Nanobody substitutions at the surface of acyl carrier protein MmaB

This site on MmaB, an acyl carrier protein from Mycobacterium marinum, poses a problem of mixed chemistry. Its helices and loops place hydrophobic side chains beside serines and charges of both signs, so a binder that covers the greasy parts also takes water away from polar groups.

Target sequence: MADPVRQRILLAVCDVLYIDETDLIDGDATDLRDLGLDSVRFVLLMKRLGVDRESELPSRLAENLSIEGWVSELSQSELESPT

Starting nanobody (VHH): QLQLVETGGGLVKPGGSLRLSCVVSGFPIDVFVMAWVRQAPGKELEWVSTIDNLTGNTYYEDSVRGRFTISTDNAKNTLYLQMSSLKPEDTAVYYCARSDTIYPPDLGALDPWGQGTQVTVSS

This is the structural model for those sequences.
Amino acid sequence: MADPVRQRILLAVCDVLYIDETDLIDGDATDLRDLGLDSVRFVLLMKRLGVDRESELPSRLAENLSIEGWVSELSQSELESPT
Amino acid sequence: QLQLVETGGGLVKPGGSLRLSCVVSGFPIDVFVMAWVRQAPGKELEWVSTIDNLTGNTYYEDSVRGRFTISTDNAKNTLYLQMSSLKPEDTAVYYCARSDTIYPPDLGALDPWGQGTQVTVSS
Repeated sequence: MADPVRQRILLAVCDVLYIDETDLIDGDATDLRDLGLDSVRFVLLMKRLGVDRESELPSRLAENLSIEGWVSELSQSELESPT
Repeated sequence: QLQLVETGGGLVKPGGSLRLSCVVSGFPIDVFVMAWVRQAPGKELEWVSTIDNLTGNTYYEDSVRGRFTISTDNAKNTLYLQMSSLKPEDTAVYYCARSDTIYPPDLGALDPWGQGTQVTVSS
């Protein structure tokens, strides 16, 4: 079964950065800054992913700007929500 | 808690220089768009300058281009505005803010804000 948190993040990243999954040279560990992530795109991604910019979550996401880092941070809060 | 604290304002003669500082806590500025805005007495808020911290790109309102320089020190989580060739029309309270956009023409694009620092340019 697909990981719904990873799928949400992957779809958002691909849409906002105008890439597809084959552009992830290092897989989920790929540094998103190498794929065009900038501060405007970071805000767009936070909005798409439903991240509250008043929470601690943006700071934690900024510590690892990769799909695997974001899956780790967002899975802890999303595993209790089946939607 | 999210907090932005501006310092460095003061009284300066026309043609003079000041450096404003904005110390940020509660989020790392190196992933956000940060902006300086100002409000002159009796006027609406006016955008001054913006930095996209992930790329280092900087942007300026036309009246300050060439006179003001926005920069950051990510190790200190601090935003700066170096102001030179100051004019009486630069007199305002200066605020730093996190921005959703490069050109934030409305207040909804700025969140959070600092409390401001007064800059007065007078003979």

Every structure and every effect on binding described here is predicted by computation, not measured. Residues are numbered sequentially along each chain, not by an antibody scheme. Substitutions are always in the binder, and each candidate is built on and compared with the baseline, the best design so far.

1. Q: V33Q replaces CDR1 Val33, which rests against target Ser39 and Val40, and T55R replaces CDR2 Thr55, which touches target Asp38. How does the candidate fare? A: It underperforms in silico by a wide margin, and no reliable pose emerges. Arginine near an aspartate looks attractive, but both new side chains are longer and may not fit. Neither can be blamed separately.

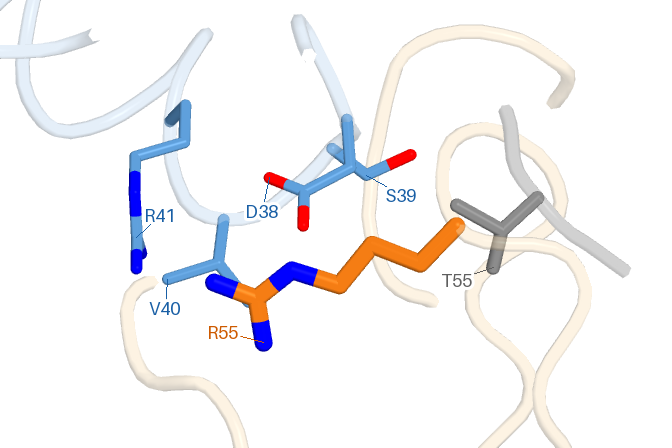
T55R laid onto the baseline pose, with the old side chain gray, the new one orange, and target Asp38, Ser39, Val40 and Arg41 blue. These views use one predicted model apiece and draw its polar contacts as dashes; the discussion ignores those that don't recur across predictions.

2. Q: In CDR1, Gly26 has no consistent partner, while Val33 meets target Ser39 and Val40. What follows from G26L with V33L? A: The predicted effect is negative. The model cannot place this binder with confidence. Leucine may crowd position 33, or the loop may miss the flexibility of glycine.

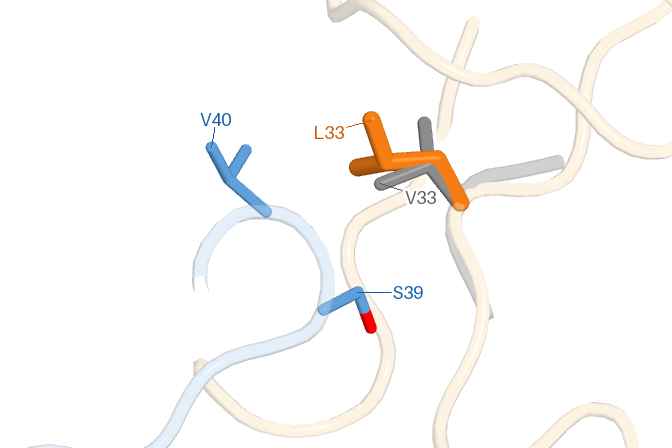
V33L beside target Ser39 and Val40.

3. Q: CDR1 Phe32 lies against target Val43 and Pro58. CDR2 Leu54 contacts target Leu37, Asp38 and Ser39, with a backbone hydrogen bond to that serine. What do F32L and L54K do? A: The pair is computed to be strongly unfavorable, leaving no dependable complex. Losing an aromatic face and bringing a charge into a hydrophobic contact are both plausible costs.

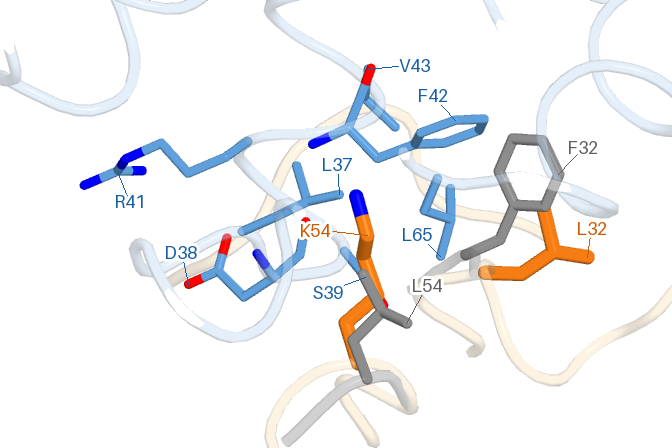
L54K and F32L overlaid on the baseline pose, near target Leu37, Asp38, Ser39, Phe42 and Val43.

4. Q: L54Y changes the same leucine beside target Leu37, Asp38 and Ser39. D100E lengthens CDR3 Asp100, which touches target Val43 and forms salt bridges with target Lys47 and Arg53. What is the result? A: The candidate is far less likely to bind, by the model, and its placement is uncertain. Since glutamate keeps the charge, added bulk at either position is a reasonable suspect.

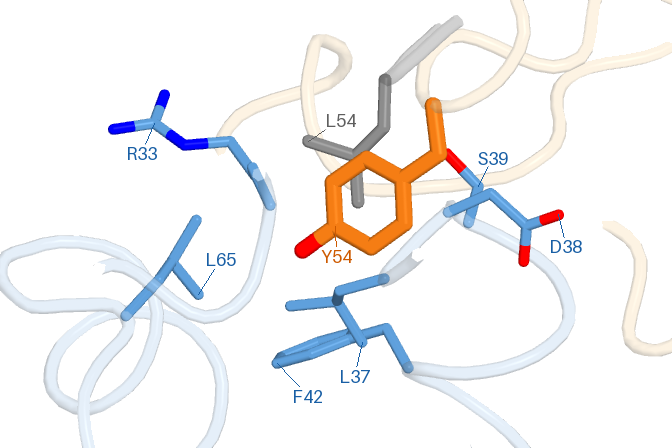
L54Y overlaid on the baseline pose, among target Arg33, Leu37, Phe42 and Leu65.

5. Q: CDR3 Ile102 leans on target Val40. How does its isomer compare in I102L? A: The predicted effect is about neutral, and the baseline stays. Leu102 still meets target Val40, although binder Phe32 loses target Pro58, binder Val33 loses target Val40, and binder Arg98 loses its hydrogen bond to the backbone of target Arg53. Position 102 seems to tolerate either branching pattern.

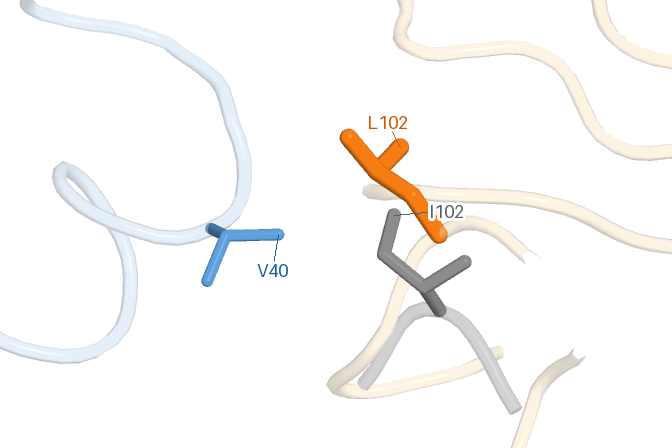
I102L next to target Val40.

6. Q: CDR1 Val31 makes a backbone hydrogen bond to target Ser39 and nestles against target Phe42 and Ala62. What does V31N do? A: It is expected to reduce affinity sharply. No trustworthy pose remains, probably because a polar amide gives up water and gains little from these nonpolar neighbors.

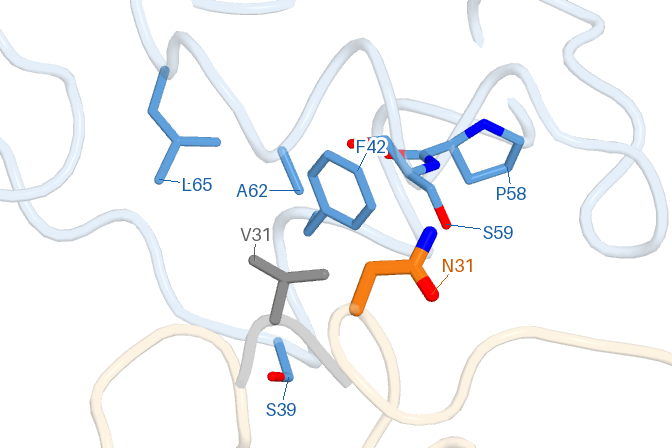
V31N with target Ser39, Phe42, Pro58 and Ala62.

7. Q: V33I adds a single carbon to the valine that contacts target Ser39 and Val40. How does the model respond? A: This candidate underperforms heavily in silico and has no well-defined binding mode. Isoleucine preserves both hydrophobicity and beta branching, so the likely problem is a lack of room.

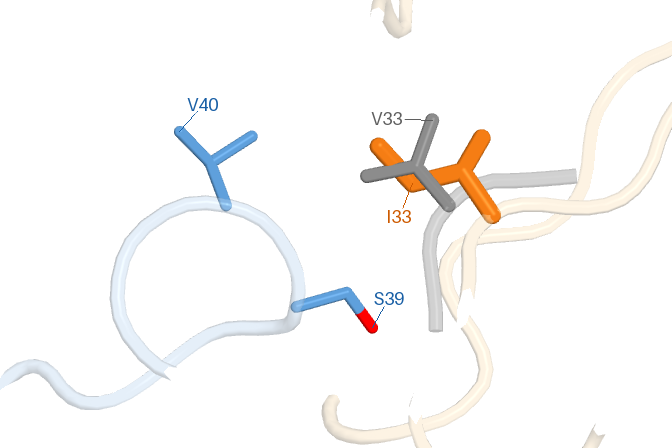
V33I beside target Ser39 and Val40.

8. Q: V33L again alters the valine next to target Ser39 and Val40, now with N53H in CDR2, where Asn53 has a backbone hydrogen bond to target Ser39. What happens? A: The predicted effect is strongly negative, and the complex is unresolved. Larger residues may crowd the target serine, though the share due to histidine is unknown.

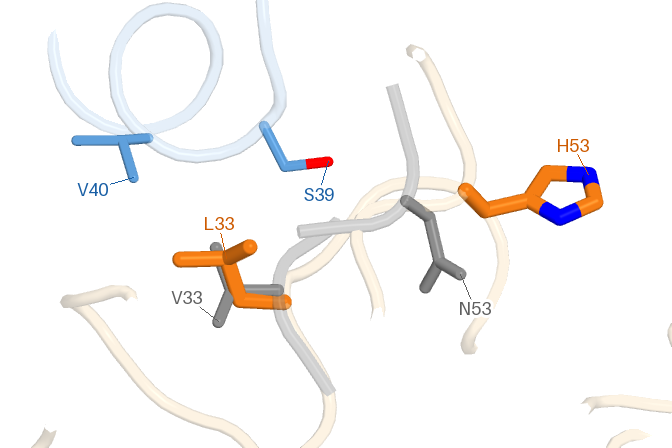
V33L and N53H near target Ser39 and Val40.

9. Q: F32I exchanges the ring that covers target Val43 and Pro58 for a branched aliphatic group. What is the outcome? A: Binding becomes much less likely, by the model, which settles on no reliable pose. Hydrophobicity alone appears insufficient here, and the reach or flat shape of phenylalanine may matter.

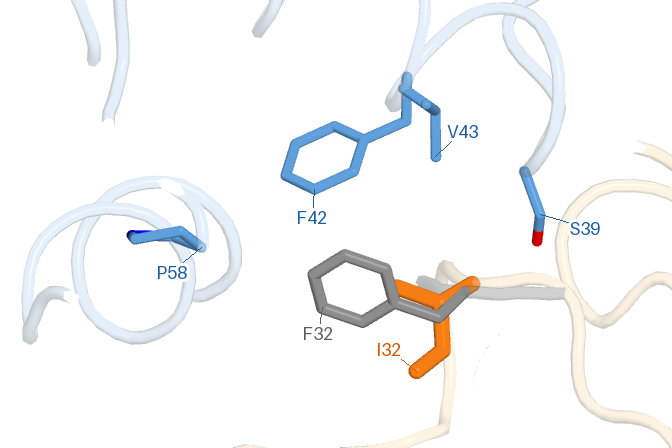
F32I overlaid on the baseline pose, with target Phe42, Val43 and Pro58.

10. Q: L54I moves the branch point of the leucine that touches target Leu37, Asp38 and Ser39. How does it compare? A: It outperforms the baseline in silico and is carried forward. Ile54 keeps target Asp38 and Ser39, including the backbone hydrogen bond, and trades target Leu37 for Arg33, Phe42 and Leu65. Elsewhere, binder Asp30 gains a hydrogen bond to target Ser59 and binder Val31 shifts from target Ala62 to Pro58, while binder Phe32 and Val33 lose target Pro58 and Val40, respectively. Isoleucine's shape probably suits this hydrophobic patch better.

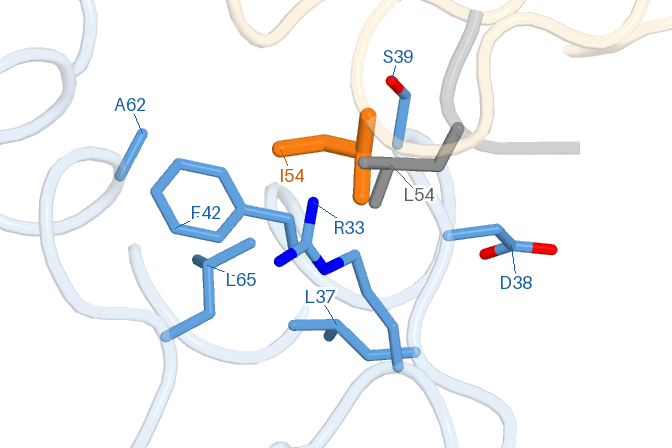
L54I among target Arg33, Leu37, Asp38, Ser39, Phe42 and Leu65.

11. Q: CDR2 Asp52 hydrogen-bonds to the side chain and backbone of target Ser39, close to the like charge of target Asp38. Ile54 reaches target Phe42 and Leu65. What do D52S and I54L do together? A: They are computed to be highly unfavorable, with no credible pose. Serine removes a possible repulsion but may sacrifice the hydrogen bonds, while leucine undoes the previous gain.

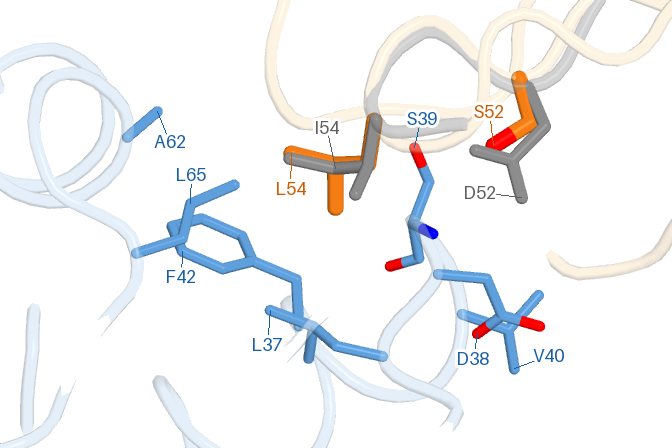
I54L and D52S overlaid on the baseline pose, near target Asp38, Ser39, Phe42 and Leu65.

12. Q: CDR1 Pro28 touches target Ser59, and Ile102 touches target Val40. What comes of P28K with I102L? A: The pair is expected to enhance affinity greatly, and both substitutions join the baseline. Lys28 still meets target Ser59, while Leu102 only grazes target Val40, so these contacts do not explain the gain. I102L alone was neutral on an earlier baseline, which points tentatively to P28K, perhaps through a freer backbone or a positive charge near acidic target residues.

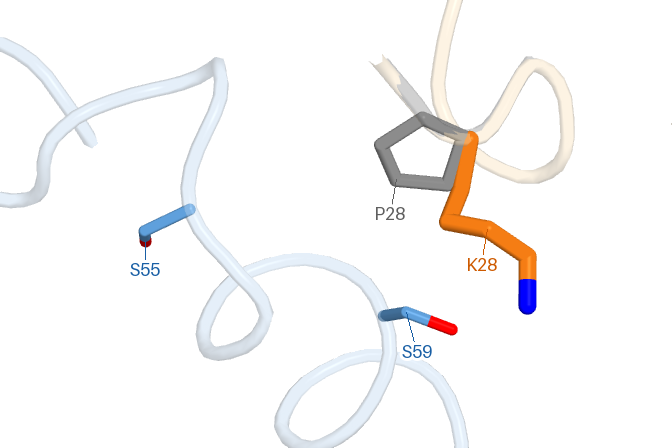
P28K beside target Ser55 and Ser59.

13. Q: Gly26 now just brushes target Glu54. What is the effect of G26K? A: The candidate is less likely to bind, by the model. Lys26 also makes only a glancing contact with that glutamate. Binder Phe32 gains target Met46, but binder Leu2 loses target Glu54 and binder Lys28 loses target Ser59. Replacing glycine may shift the loop without earning a salt bridge.

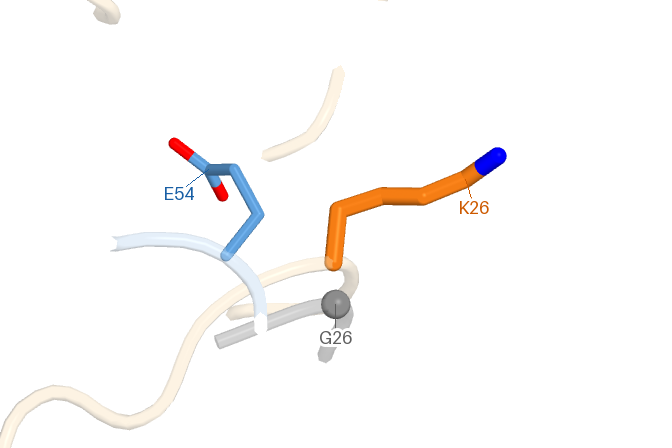
G26K next to target Glu54.

14. Q: Val31 sits against target Phe42 and Pro58, with its backbone bond to target Ser39, and Thr55 contacts target Asp38. How do V31L and T55S fare? A: A large negative effect is predicted, and the binder's position becomes uncertain. Leucine may be too long for the valine's niche, or the methyl group of threonine may be missed.

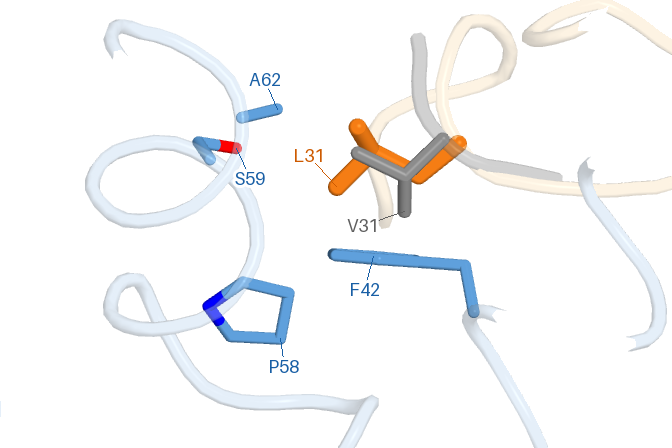
V31L with target Phe42, Pro58, Ser59 and Ala62.

15. Q: In CDR3, Asp100 forms a salt bridge with target Arg53, while Tyr103 has no lasting target contact. What do D100F and Y103D bring? A: The combination is computed to be favorable and becomes the baseline. Phe100 lies against target Val43 and Arg53, and Asp103 has no regular partner either. A ring covering valine and arginine may repay the lost salt bridge, although an indirect contribution from Y103D cannot be excluded.

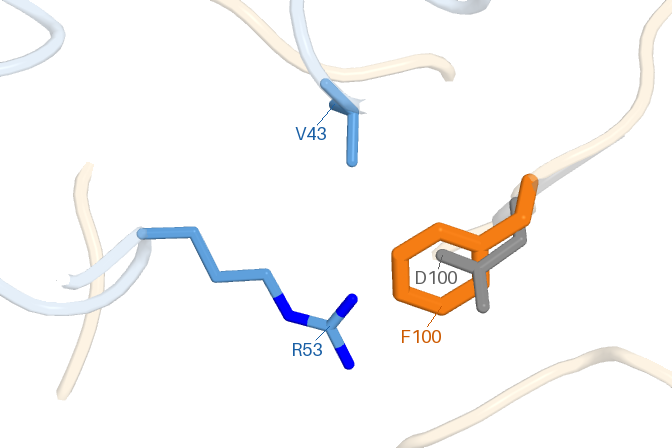
D100F beside target Val43 and Arg53.

16. Q: Val31 contacts target Phe42, Pro58 and, through a backbone bond, Ser39. Phe100 covers target Val43 and Arg53. What happens with V31S and F100Q? A: Affinity is expected to be greatly reduced. Ser31 retains only target Phe42 and Gln100 merely skims target Val40, while binder Phe32 picks up target Met46. Lost hydrophobic surface at either or both positions is the likely cause.

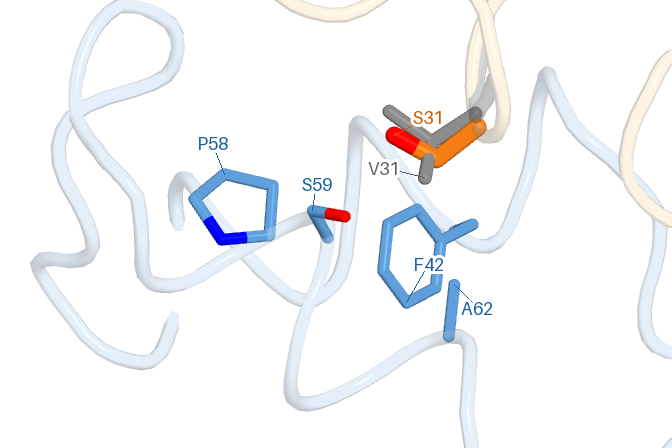
V31S with target Phe42, Pro58, Ser59 and Ala62.

17. Q: Ile54 now touches target Arg33, Leu37, Asp38, Ser39, Phe42 and Leu65. What does I54L do by itself? A: It underperforms the baseline in silico. Leu54 keeps the backbone hydrogen bond and all of those neighbors except target Arg33. In agreement with candidate 10, this suggests that the position of the branch matters to the fit.

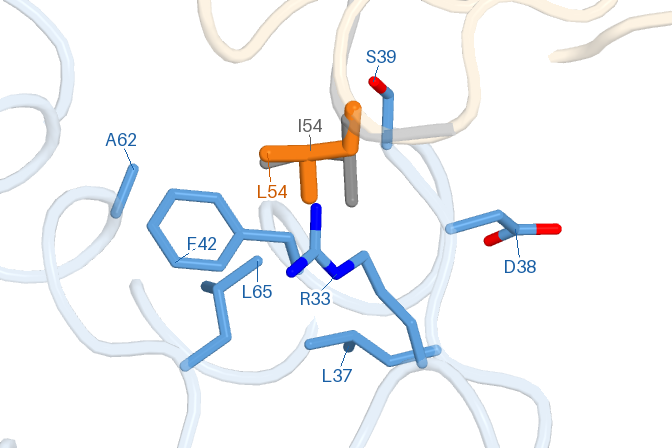
I54L among target Arg33, Leu37, Asp38, Ser39, Phe42 and Leu65.

18. Q: CDR1 Asp30 rests on target Ser59 and hydrogen-bonds to it, while Phe100 meets target Val43 and Arg53. How do D30N and F100D compare? A: Their predicted effect is negative. Asn30 keeps only the hydrogen bond, and Asp100 regains the salt bridge to target Arg53 but lacks the contact with target Val43. This fits a preference for the ring at position 100, though D30N may share the cost.

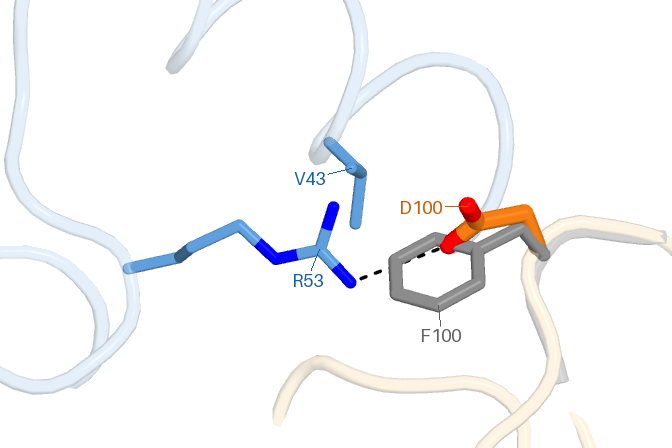
F100D beside target Val43 and Arg53.

19. Q: CDR1 Phe27 lies against target Glu54, and Thr55 against target Asp38. What results from F27R with T55S? A: The candidate is computed to be very unfavorable, and no convincing complex forms. Arginine offers a complementary charge, but the phenylalanine may help shape CDR1. T55S, also present in candidate 14, could be responsible as well.

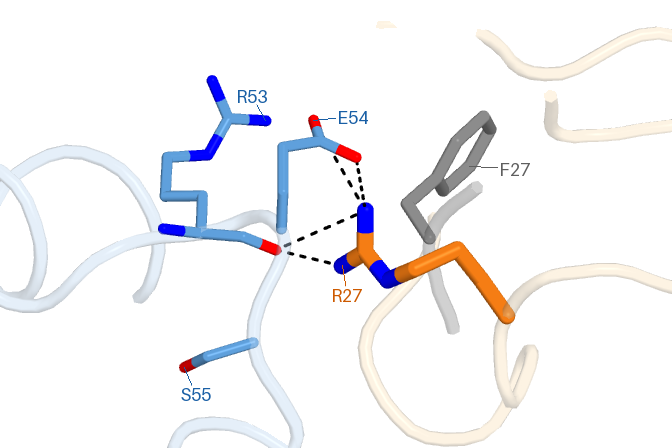
F27R near target Arg53, Glu54 and Ser55.

The best design overall is candidate 15, which carries P28K, L54I, D100F, I102L and Y103D. It far outperforms the starting nanobody in silico, and its interface is predicted with confidence.

Final sequence: QLQLVETGGGLVKPGGSLRLSCVVSGFKIDVFVMAWVRQAPGKELEWVSTIDNITGNTYYEDSVRGRFTISTDNAKNTLYLQMSSLKPEDTAVYYCARSFTLDPPDLGALDPWGQGTQVTVSS

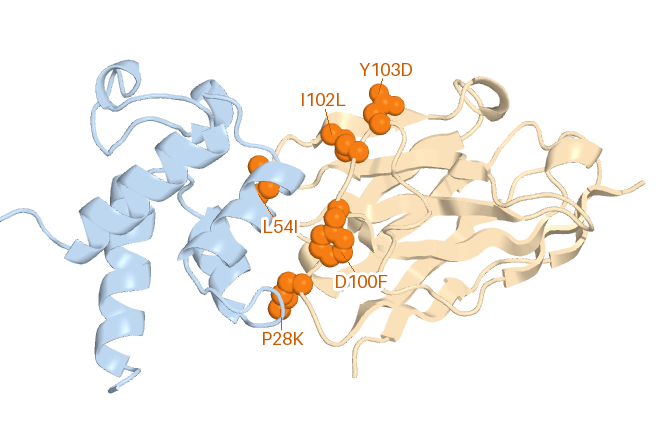
The final complex, with the target pale blue, the binder pale orange, and side chains that differ from the start as orange spheres.

The predictions favor a binder that surrounds target Ser39 with hydrogen bonds and covers the nearby hydrophobic surface with closely fitted side chains. Binder Asp52 bonds to that serine despite the neighboring target Asp38, and binder Val31, Asn53 and Ile54 add backbone hydrogen bonds. Beta-branched hydrophobic residues are preferred around target Phe42: valine at binder position 31, and isoleucine at 54, where it also reaches target Arg33, Leu37 and Leu65.

Over target Val43 and Arg53, the model favors phenylalanine at binder position 32 and, less certainly, at 100. The rest of the best modelled interface is more polar. Binder Lys28 forms a salt bridge with target Glu56, binder Arg98 pairs with target Glu54, and binder Asp30 hydrogen-bonds to target Ser59. Binder position 102 appears to accept either isoleucine or leucine.

In the binder, the predictions argue against enlarging Val33, making position 31 polar, or giving Gly26 a long side chain. Phe27, Asp52, Asn53 and Thr55 are also best kept, although each was changed only alongside another substitution. An opposite charge nearby on the target is not reason enough to add lysine or arginine, since shape and fit appear to come first at this site.